# Tuning a minibinder against the LeuA allosteric domain

The target is a protein from *Thermotoga petrophila* that contains the allosteric (dimerisation) domain of 2-isopropylmalate synthase, LeuA. Its binding site combines an exposed strand, the loop after it and a neighbouring helical surface. We begin with a 74-residue minibinder.

Target sequence: MKISSSGKRYRVEIALRDPHGKIFSGESEGPRTARNLLRLIGEAVTEAFNRAFHKYDDVSIDDIKETTLAGRRFVFAHLTFLKNGKESWRIGVAPLEKDLLQSIVLAVIDALIK

Starting binder: DEEDDALPLAIDKNGIIPLGLVYYRVRIEDTKERLEEAIERGDGEAVVRLAREKRRLLRERRRARREAAREAAQ

Co-folded model of the target and the binder:
Amino acid sequence: MKISSSGKRYRVEIALRDPHGKIFSGESEGPRTARNLLRLIGEAVTEAFNRAFHKYDDVSIDDIKETTLAGRRFVFAHLTFLKNGKESWRIGVAPLEKDLLQSIVLAVIDALIK
Amino acid sequence: DEEDDALPLAIDKNGIIPLGLVYYRVRIEDTKERLEEAIERGDGEAVVRLAREKRRLLRERRRARREAAREAAQ
């Protein structure tokens, strides 16, 4: 994952590698705020995932939130999917142990594979 | 289930995320769905092709699971 800033914008690049070594990339760009960074990571992940698998017609990142349950930290990602004219939604979750950015990627992937 | 425990664990030193067993989970589910559709529409050529593809993916996943288990034992 590569995050860069230029002027007042973030650019996020995500690369997924399959077991054969093939790389699938996703990119996102938006205003340089902490709130937008979370969404930008999720958007880049979904683009890379859909390039690898072509599973959904469209995917939106509705919300990404860190929360605490039973004294443990988690990242939740709420995604909306469009496939064959039908809309659905899912929540992905990942524990937040040391790297928020990695936990966001894992939560988004968790939603994508449900 | 081992598949549920196989999410990508880390971003590597080059910033790349290995899909690992998640790749096979997604590909096998997709192939199963496409195989069902081919059977329903009576497309015999697609049925043979997709059944062969499914068997190949299951074999590759079995190999990948063995490799993952061997690494975890280290």
């Amino acid at each position: 994952m590569k995050i860069s800033s230029s002027g007042k914008r973030y650019r996020v690049e995500i690369a997924l590698r399959d077991p054969h070594g093939k790389i699938f990339s996703g990119e996102s760009e938006g205003p340089r705020t902490a709130r937008n960074l979370l969404r930008l990571i999720g958007e880049a992940v979904t683009e890379a995932f859909n390039r690898a698998f072509h599973k959904y017609d469209d995917v939106s990142i509705d919300d990404i939130k860190e929360t605490t349950l039973a004294g443990r930290r988690f990242v939740f990602a709420h995604l909306t999917f469009l496939k064959n004219g039908k809309e659905s939604w899912r929540i992905g979750v990942a524990p937040l142990e040391k790297d928020l950015l990695q936990s966001i990627v894992l939560a988004v992937i968790d939603a994508l594979i449900k | 289930d081992e598949e549920d425990d196989a999410l990508p664990l880390a971003i590597d030193k080059n910033g790349i995320i290995p899909l690992g067993l998640v790749y096979y989970r997604v590909r096998i589910e997709d192939t199963k769905e496409r195989l069902e559709e081919a059977i329903e529409r009576g497309d015999g050529e697609a049925v043979v092709r997709l059944a062969r593809e499914k068997r190949r993916l299951l074999r590759e996943r079995r190999r990948a699971r063995r490799e993952a288990a061997r690494e975890a034992a280290q």

All structures and outcomes here are computed, and none is measured. Each mutant is built on and compared with the template, the best design so far. Mutations always belong to the binder, and target residues are labelled as such.

## The paired strand and its surroundings

The first mutant is G15P+I17F+L19V+R25Y. G15, I17 and L19 hydrogen-bond to the target's backbone, I17 and L19 share target L16, and R25 holds target I113. The model says these mutations greatly weaken the interface. No reliable pose emerges. Proline lacks a backbone NH and could disrupt strand pairing, though any of the four may contribute.

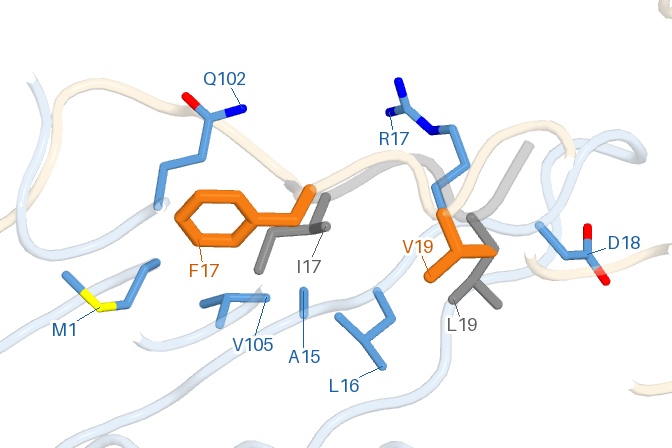
I17F and L19V near target L16, R17 and V105, with old side chains gray, new ones orange and target residues blue. In every panel, a dashed line is a polar contact in that particular model; the text follows the consensus of the predictions, so the two can differ.

In P8F+L9G+Y24W+E60D, the outgoing P8 and L9 graze target L106 and Q102, Y24 rests on target P19, and E60 hydrogen-bonds to target H20. Under these mutations, predicted affinity moves downward. F8 gains target L106 and I109 and W24 keeps its partner, but G9 and D60 make no lasting contact. Aspartate may be too short here.

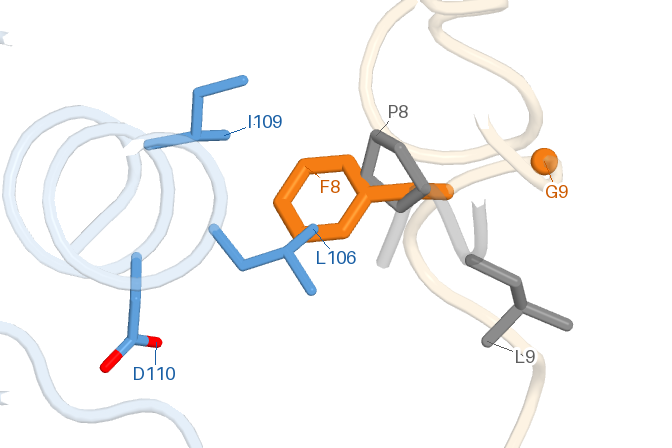
P8F and L9G beside target L106, I109 and D110.

Next is L7K+I17W+G20Y+Y23L. L7 brushes the helix around target I109, I17 meets target I14, L16 and V105, G20 skims target P19, and Y23 covers target D18, P19 and F53. Given these mutations, the binder is predicted to bind far worse. Its placement is uncertain; the bulky W17 and Y20 may crowd the strand and loop.

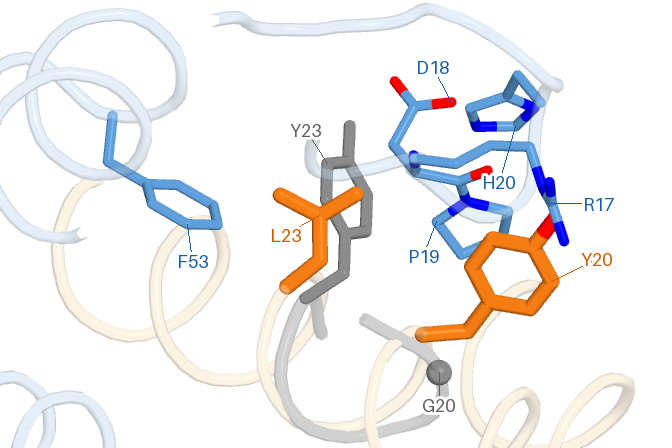
Y23L and G20Y, overlaid on the template's pose, near target D18, P19 and F53.

L7M+I17M+L19V+E33Q revisits L7 and I17, and alters L19, which lies against target L16, R17 and F53, and E33, salt-bridged to target K83. For this mutant, we'd expect much weaker binding than the template's. M7 packs more fully and the strand stays paired, but M17 loses target I14, V19 loses target F53, and the salt bridge goes. Backbone pairing alone seems insufficient.

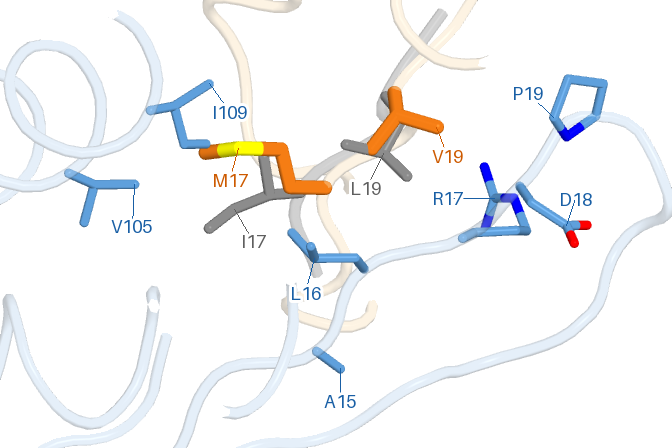
I17M and L19V with target L16, R17 and V105.

D12E+G15E+I17T+R25H changes D12, salt-bridged to target R17, and G15, bonded to target M1, along with the strand's I17 and R25 on target I113. Within the binder, these changes decrease predicted affinity. The pose shifts, E12 loses the bridge, and T17 packs only against target L16. New backbone bonds to target M1 and I3 apparently do not compensate.

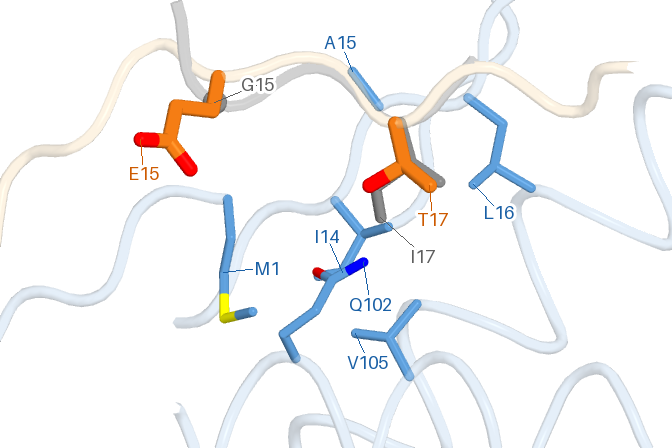
I17T and G15E near target M1, L16 and V105.

In P8L+A10T+G15L+I16F, P8 and A10 start with glancing contacts to target L106 and Q102, G15 bonds to target M1, and I16 lies over target A15, R17 and I23. The model says this set weakens the interface. The binder shifts, L15 loses the backbone bond, and F16 leaves target R17. Both mutants with a modelled pose and no G15 have moved, so glycine may help seat the strand.

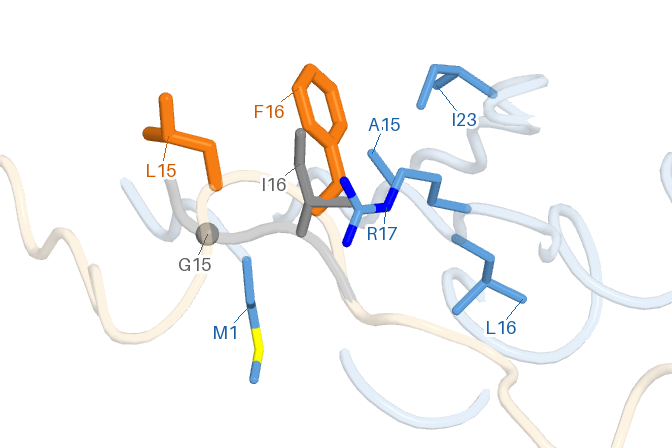
I16F and G15L beside target M1, A15, R17 and I23.

## The two helices and the strand between them

L19Q+Y23I+Y24T+R25W replaces the residues covering target L16, P19, F53 and I113. Under these mutations, computed affinity falls steeply. The model finds no convincing pose. A polar glutamine at 19 and the loss of both tyrosine rings plausibly strip this hydrophobic surface of its cover.

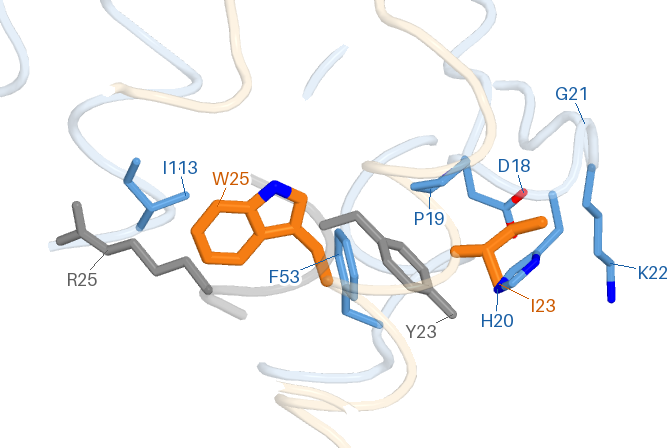
R25W and Y23I, overlaid on the template's pose, near target P19, F53 and I113.

I16V+Y23T+R25W+E33D alters contacts with target I23, D18, I113 and K83, respectively, among others. With these mutations, the binder is expected to bind much worse. V16, T23 and D33 each lose that partner, and W25 only grazes its own, without arginine's hydrogen bond to the backbone. Several small losses probably add up.

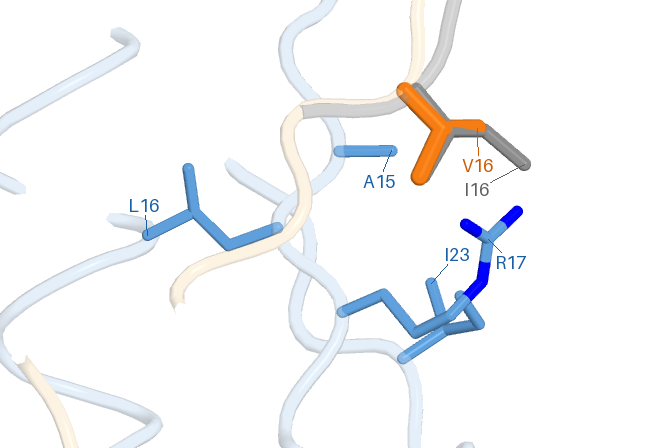
I16V over target A15, R17 and I23.

L7E+P8I+A10T+E29D changes residues that only brush target Q102, L106, I109, D110 and I113. For this mutant, we'd expect binding on par with the template's, which stays in place. E7, I8 and D29 make no stable contact, and T10 still grazes target Q102, suggesting the old contacts mattered little. I17 also loses target I14 and V105 without evident cost.

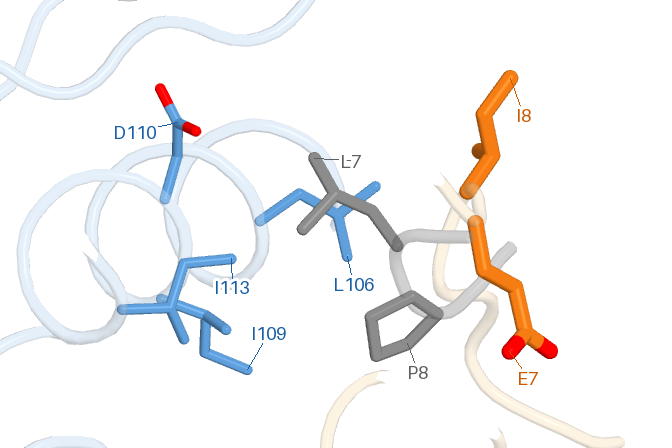
L7E and P8I near target L106, I109 and I113.

I17V+L19S+Y23V+V26T alters I17 on target L16, plus the L19, Y23 and V26 cluster around target F53; V26 also meets target F49 and I113. These changes sharply decrease the binder's predicted affinity. No dependable pose remains. Smaller side chains and added hydroxyls probably suit this oily patch poorly.

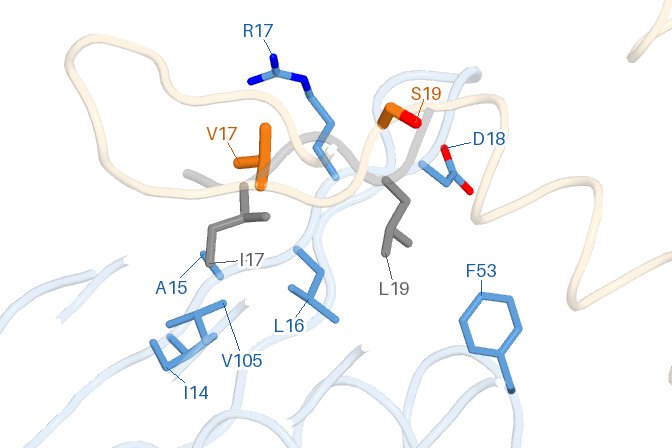
I17V and L19S, overlaid on the template's pose, near target L16, F53 and V105.

In A6L+L7A+P8Y+V26M, A6 starts without a partner, L7 and P8 skim the helix around target I109, and V26 sits against target F49, F53 and I113. The model says these mutations strengthen the interface, and this mutant becomes the template. L6 packs against target I109, D110 and I113, while A7 and Y8 have no lasting partner. M26 keeps valine's contacts and adds target K55, which now pairs with binder E29, although the E33 bridge is lost. Longer hydrophobic side chains at 6 and 26 likely fill the surface better, but neither is tested alone.

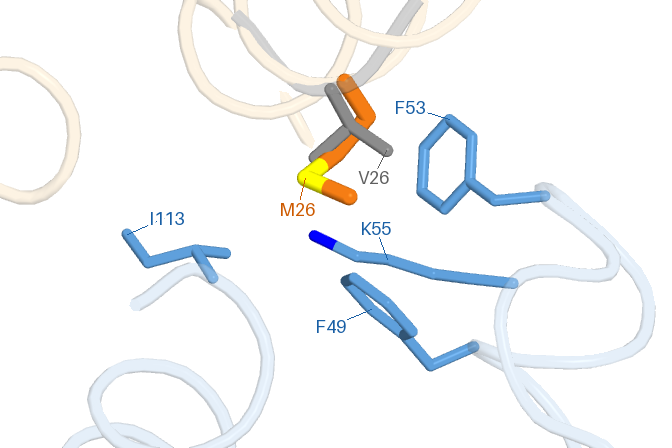
V26M among target F49, F53, K55 and I113.

E2D+D4E+R25N+M26V changes the unengaged E2 and D4, R25 on target I113, and M26, which reaches target K55. Under these mutations, modelled affinity moves downward. D2, E4 and N25 hold nothing, while V26 loses target K55, as does binder E29. This fits a need for long side chains at 25, 26 or both.

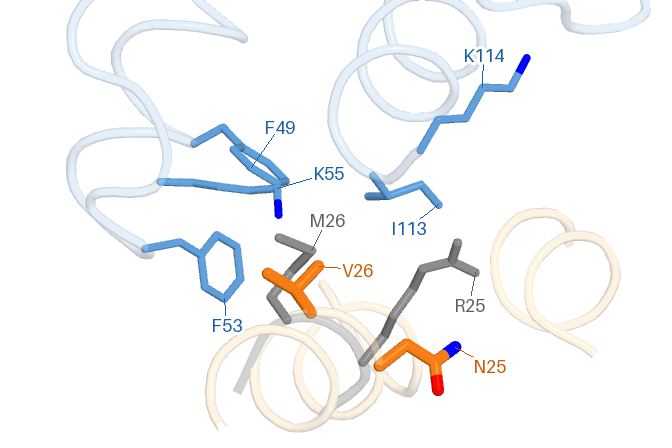
M26V and R25N near target F49, F53, K55 and I113.

## From the strand across to the target's loop

L9F+I16S+I17T+Y23H replaces L9, now against target L106 and I109, the strand's I16 and I17, on target A15 and L16, and Y23, on target D18, P19 and F53. Given these mutations, the binder is predicted to bind about the same, so the template stands. T17 loses target I14 and V105, and H23 loses target F53. However, F9 picks up target V105 and S16 hydrogen-bonds to target R17, perhaps compensating. Isoleucine at 17 is evidently replaceable in some settings.

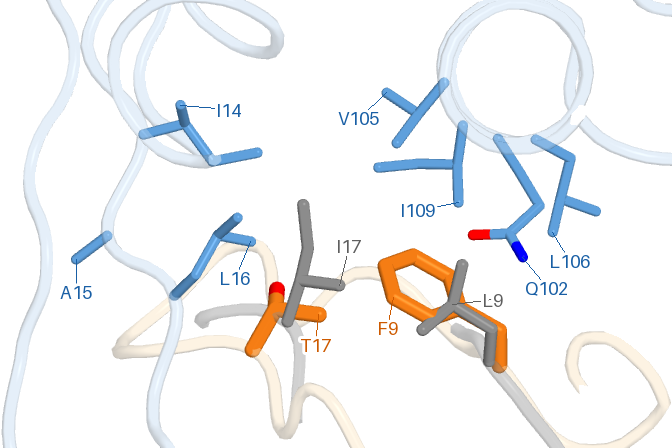
I17T and L9F near target L16, V105 and L106.

L9N+I16L+L19E+M26Y alters L9 on target L106, I16 on target A15, and L19 and M26, both on target F53. For this mutant, we'd expect far weaker binding than the template's. The model cannot place it with confidence. Burying a charge at 19 is probably costly, and a rigid tyrosine may not fit where methionine bends.

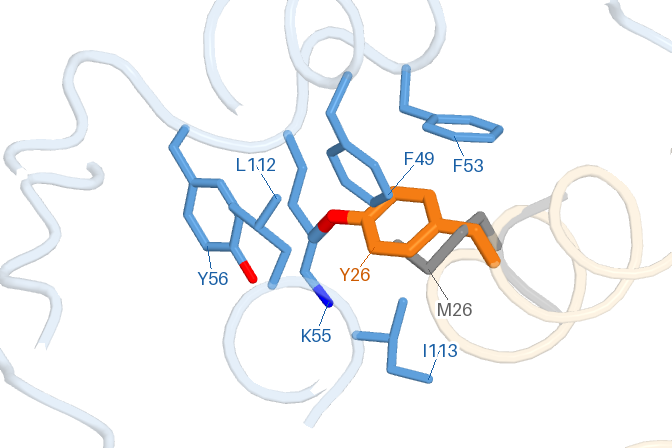
M26Y near target F49, F53, K55 and I113.

I17L+R25M+E29D+E60D changes I17 on target I14, L16 and V105, R25 on target I113, E29 bridging to target K55, and E60 grazing target H20. Together, the changes decrease predicted affinity. L17 packs only against target L16, M25 loses arginine's hydrogen bond, and neither aspartate engages. E29D may cost more than before because there is now a salt bridge to lose.

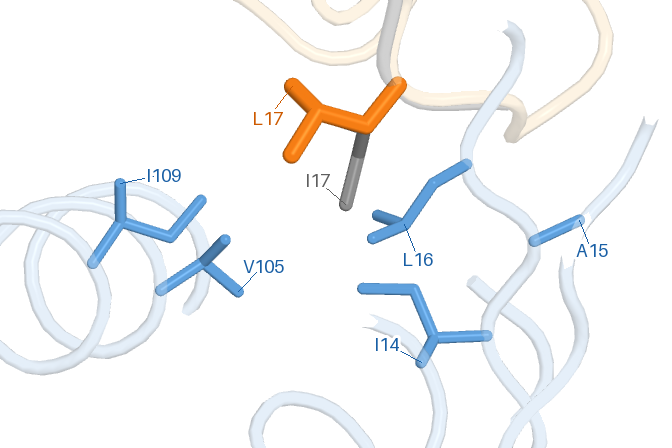
I17L beside target I14, L16 and V105.

D12E+Y23T+Y24F+R25Q replaces D12, paired with target R17, both tyrosines on target P19, and R25 on target I113. The model says these mutations severely weaken the interface. No trustworthy pose results. Every mutant lacking a ring at 23 has fared much worse, suggesting that a flat side chain suits the target's proline loop.

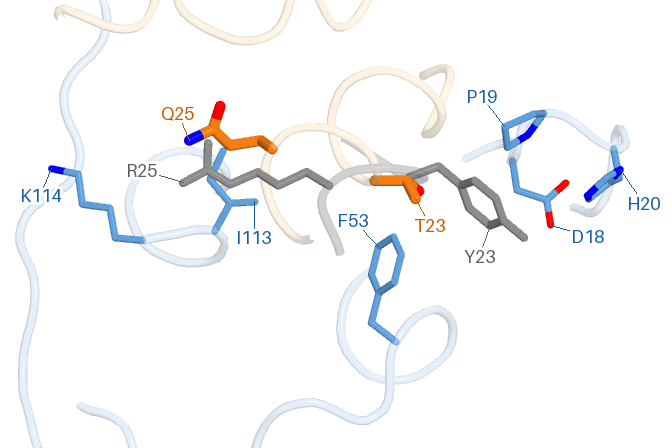
Y23T and R25Q near target P19, F53 and I113.

In A10T+I16Y+P18D+Y23F, A10 and P18 lightly touch target Q102 and R17, I16 covers target A15 and R17, and Y23 spans target D18, P19 and F53. Under these mutations, predicted affinity drops. Yet binder D18 forms a salt bridge with target R17, Y16 adds target I23, and F23 adds target H20. The contacts do not explain this result.

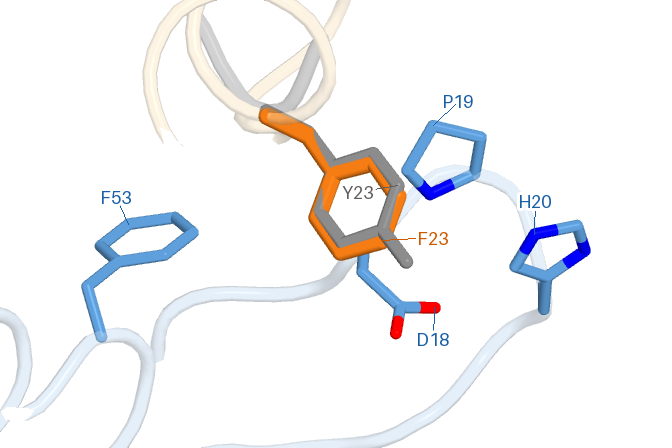
Y23F with target D18, P19, H20 and F53.

E2R+Y8N+L9V+P18D changes the unengaged E2 and Y8, L9 on target L106 and I109, and P18 beside target R17. Given these mutations, the binder is predicted to bind better, and this mutant becomes the template. R2 forms a salt bridge with target D110 and packs against target I113 and K114, despite the latter's like charge. Binder D18 pairs with target R17, V9 keeps target L106, and N8 stays free. Charge matching is a plausible reason, though P18D also appeared in the previous, poorer mutant.

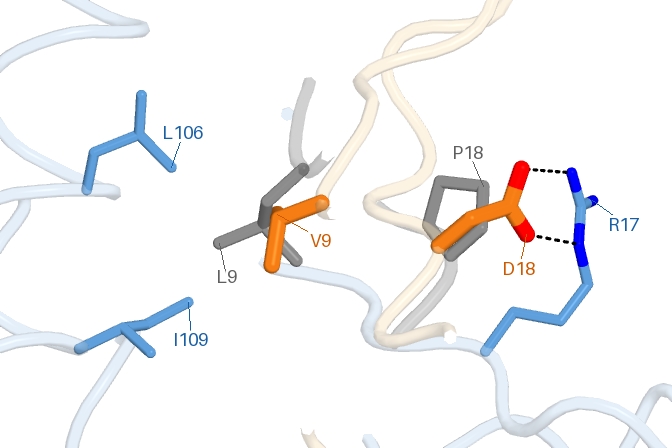
L9V and P18D near target R17, L106 and I109.

## What this target wants from a binder

The best design carries E2R+A6L+L7A+P8N+L9V+P18D+V26M. It is predicted to bind far better than the start, with a confidently modelled interface.

Final binder: DREDDLANVAIDKNGIIDLGLVYYRMRIEDTKERLEEAIERGDGEAVVRLAREKRRLLRERRRARREAAREAAQ

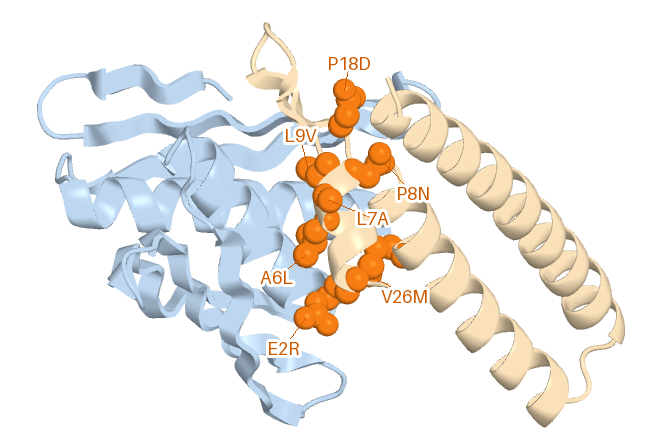
The final complex, with the target pale blue, the binder pale orange and side chains that differ from the start as orange spheres.

The predictions favor a binder strand paired with target A15 and R17, with glycine at 15, preferably isoleucine at 17, and leucine at 19 reaching target L16 and F53. They favor a ring at 23, ideally tyrosine, over target P19, and flexible hydrophobic side chains, L6 and M26, against target I109, I113, F49 and F53.

Around this core, they favor complementary charges: binder D12 and D18 with target R17, binder E29 with target K55, and binder R2 with target D110. Arginine at 25 is worth keeping, while positions 7 and 8 look permissive.

The changes to avoid are replacing L19, removing the ring at 23, putting large aromatics at 17 and shortening the side chains that reach polar partners. Because mutations always came in groups, these preferences are inferred from patterns across mutants.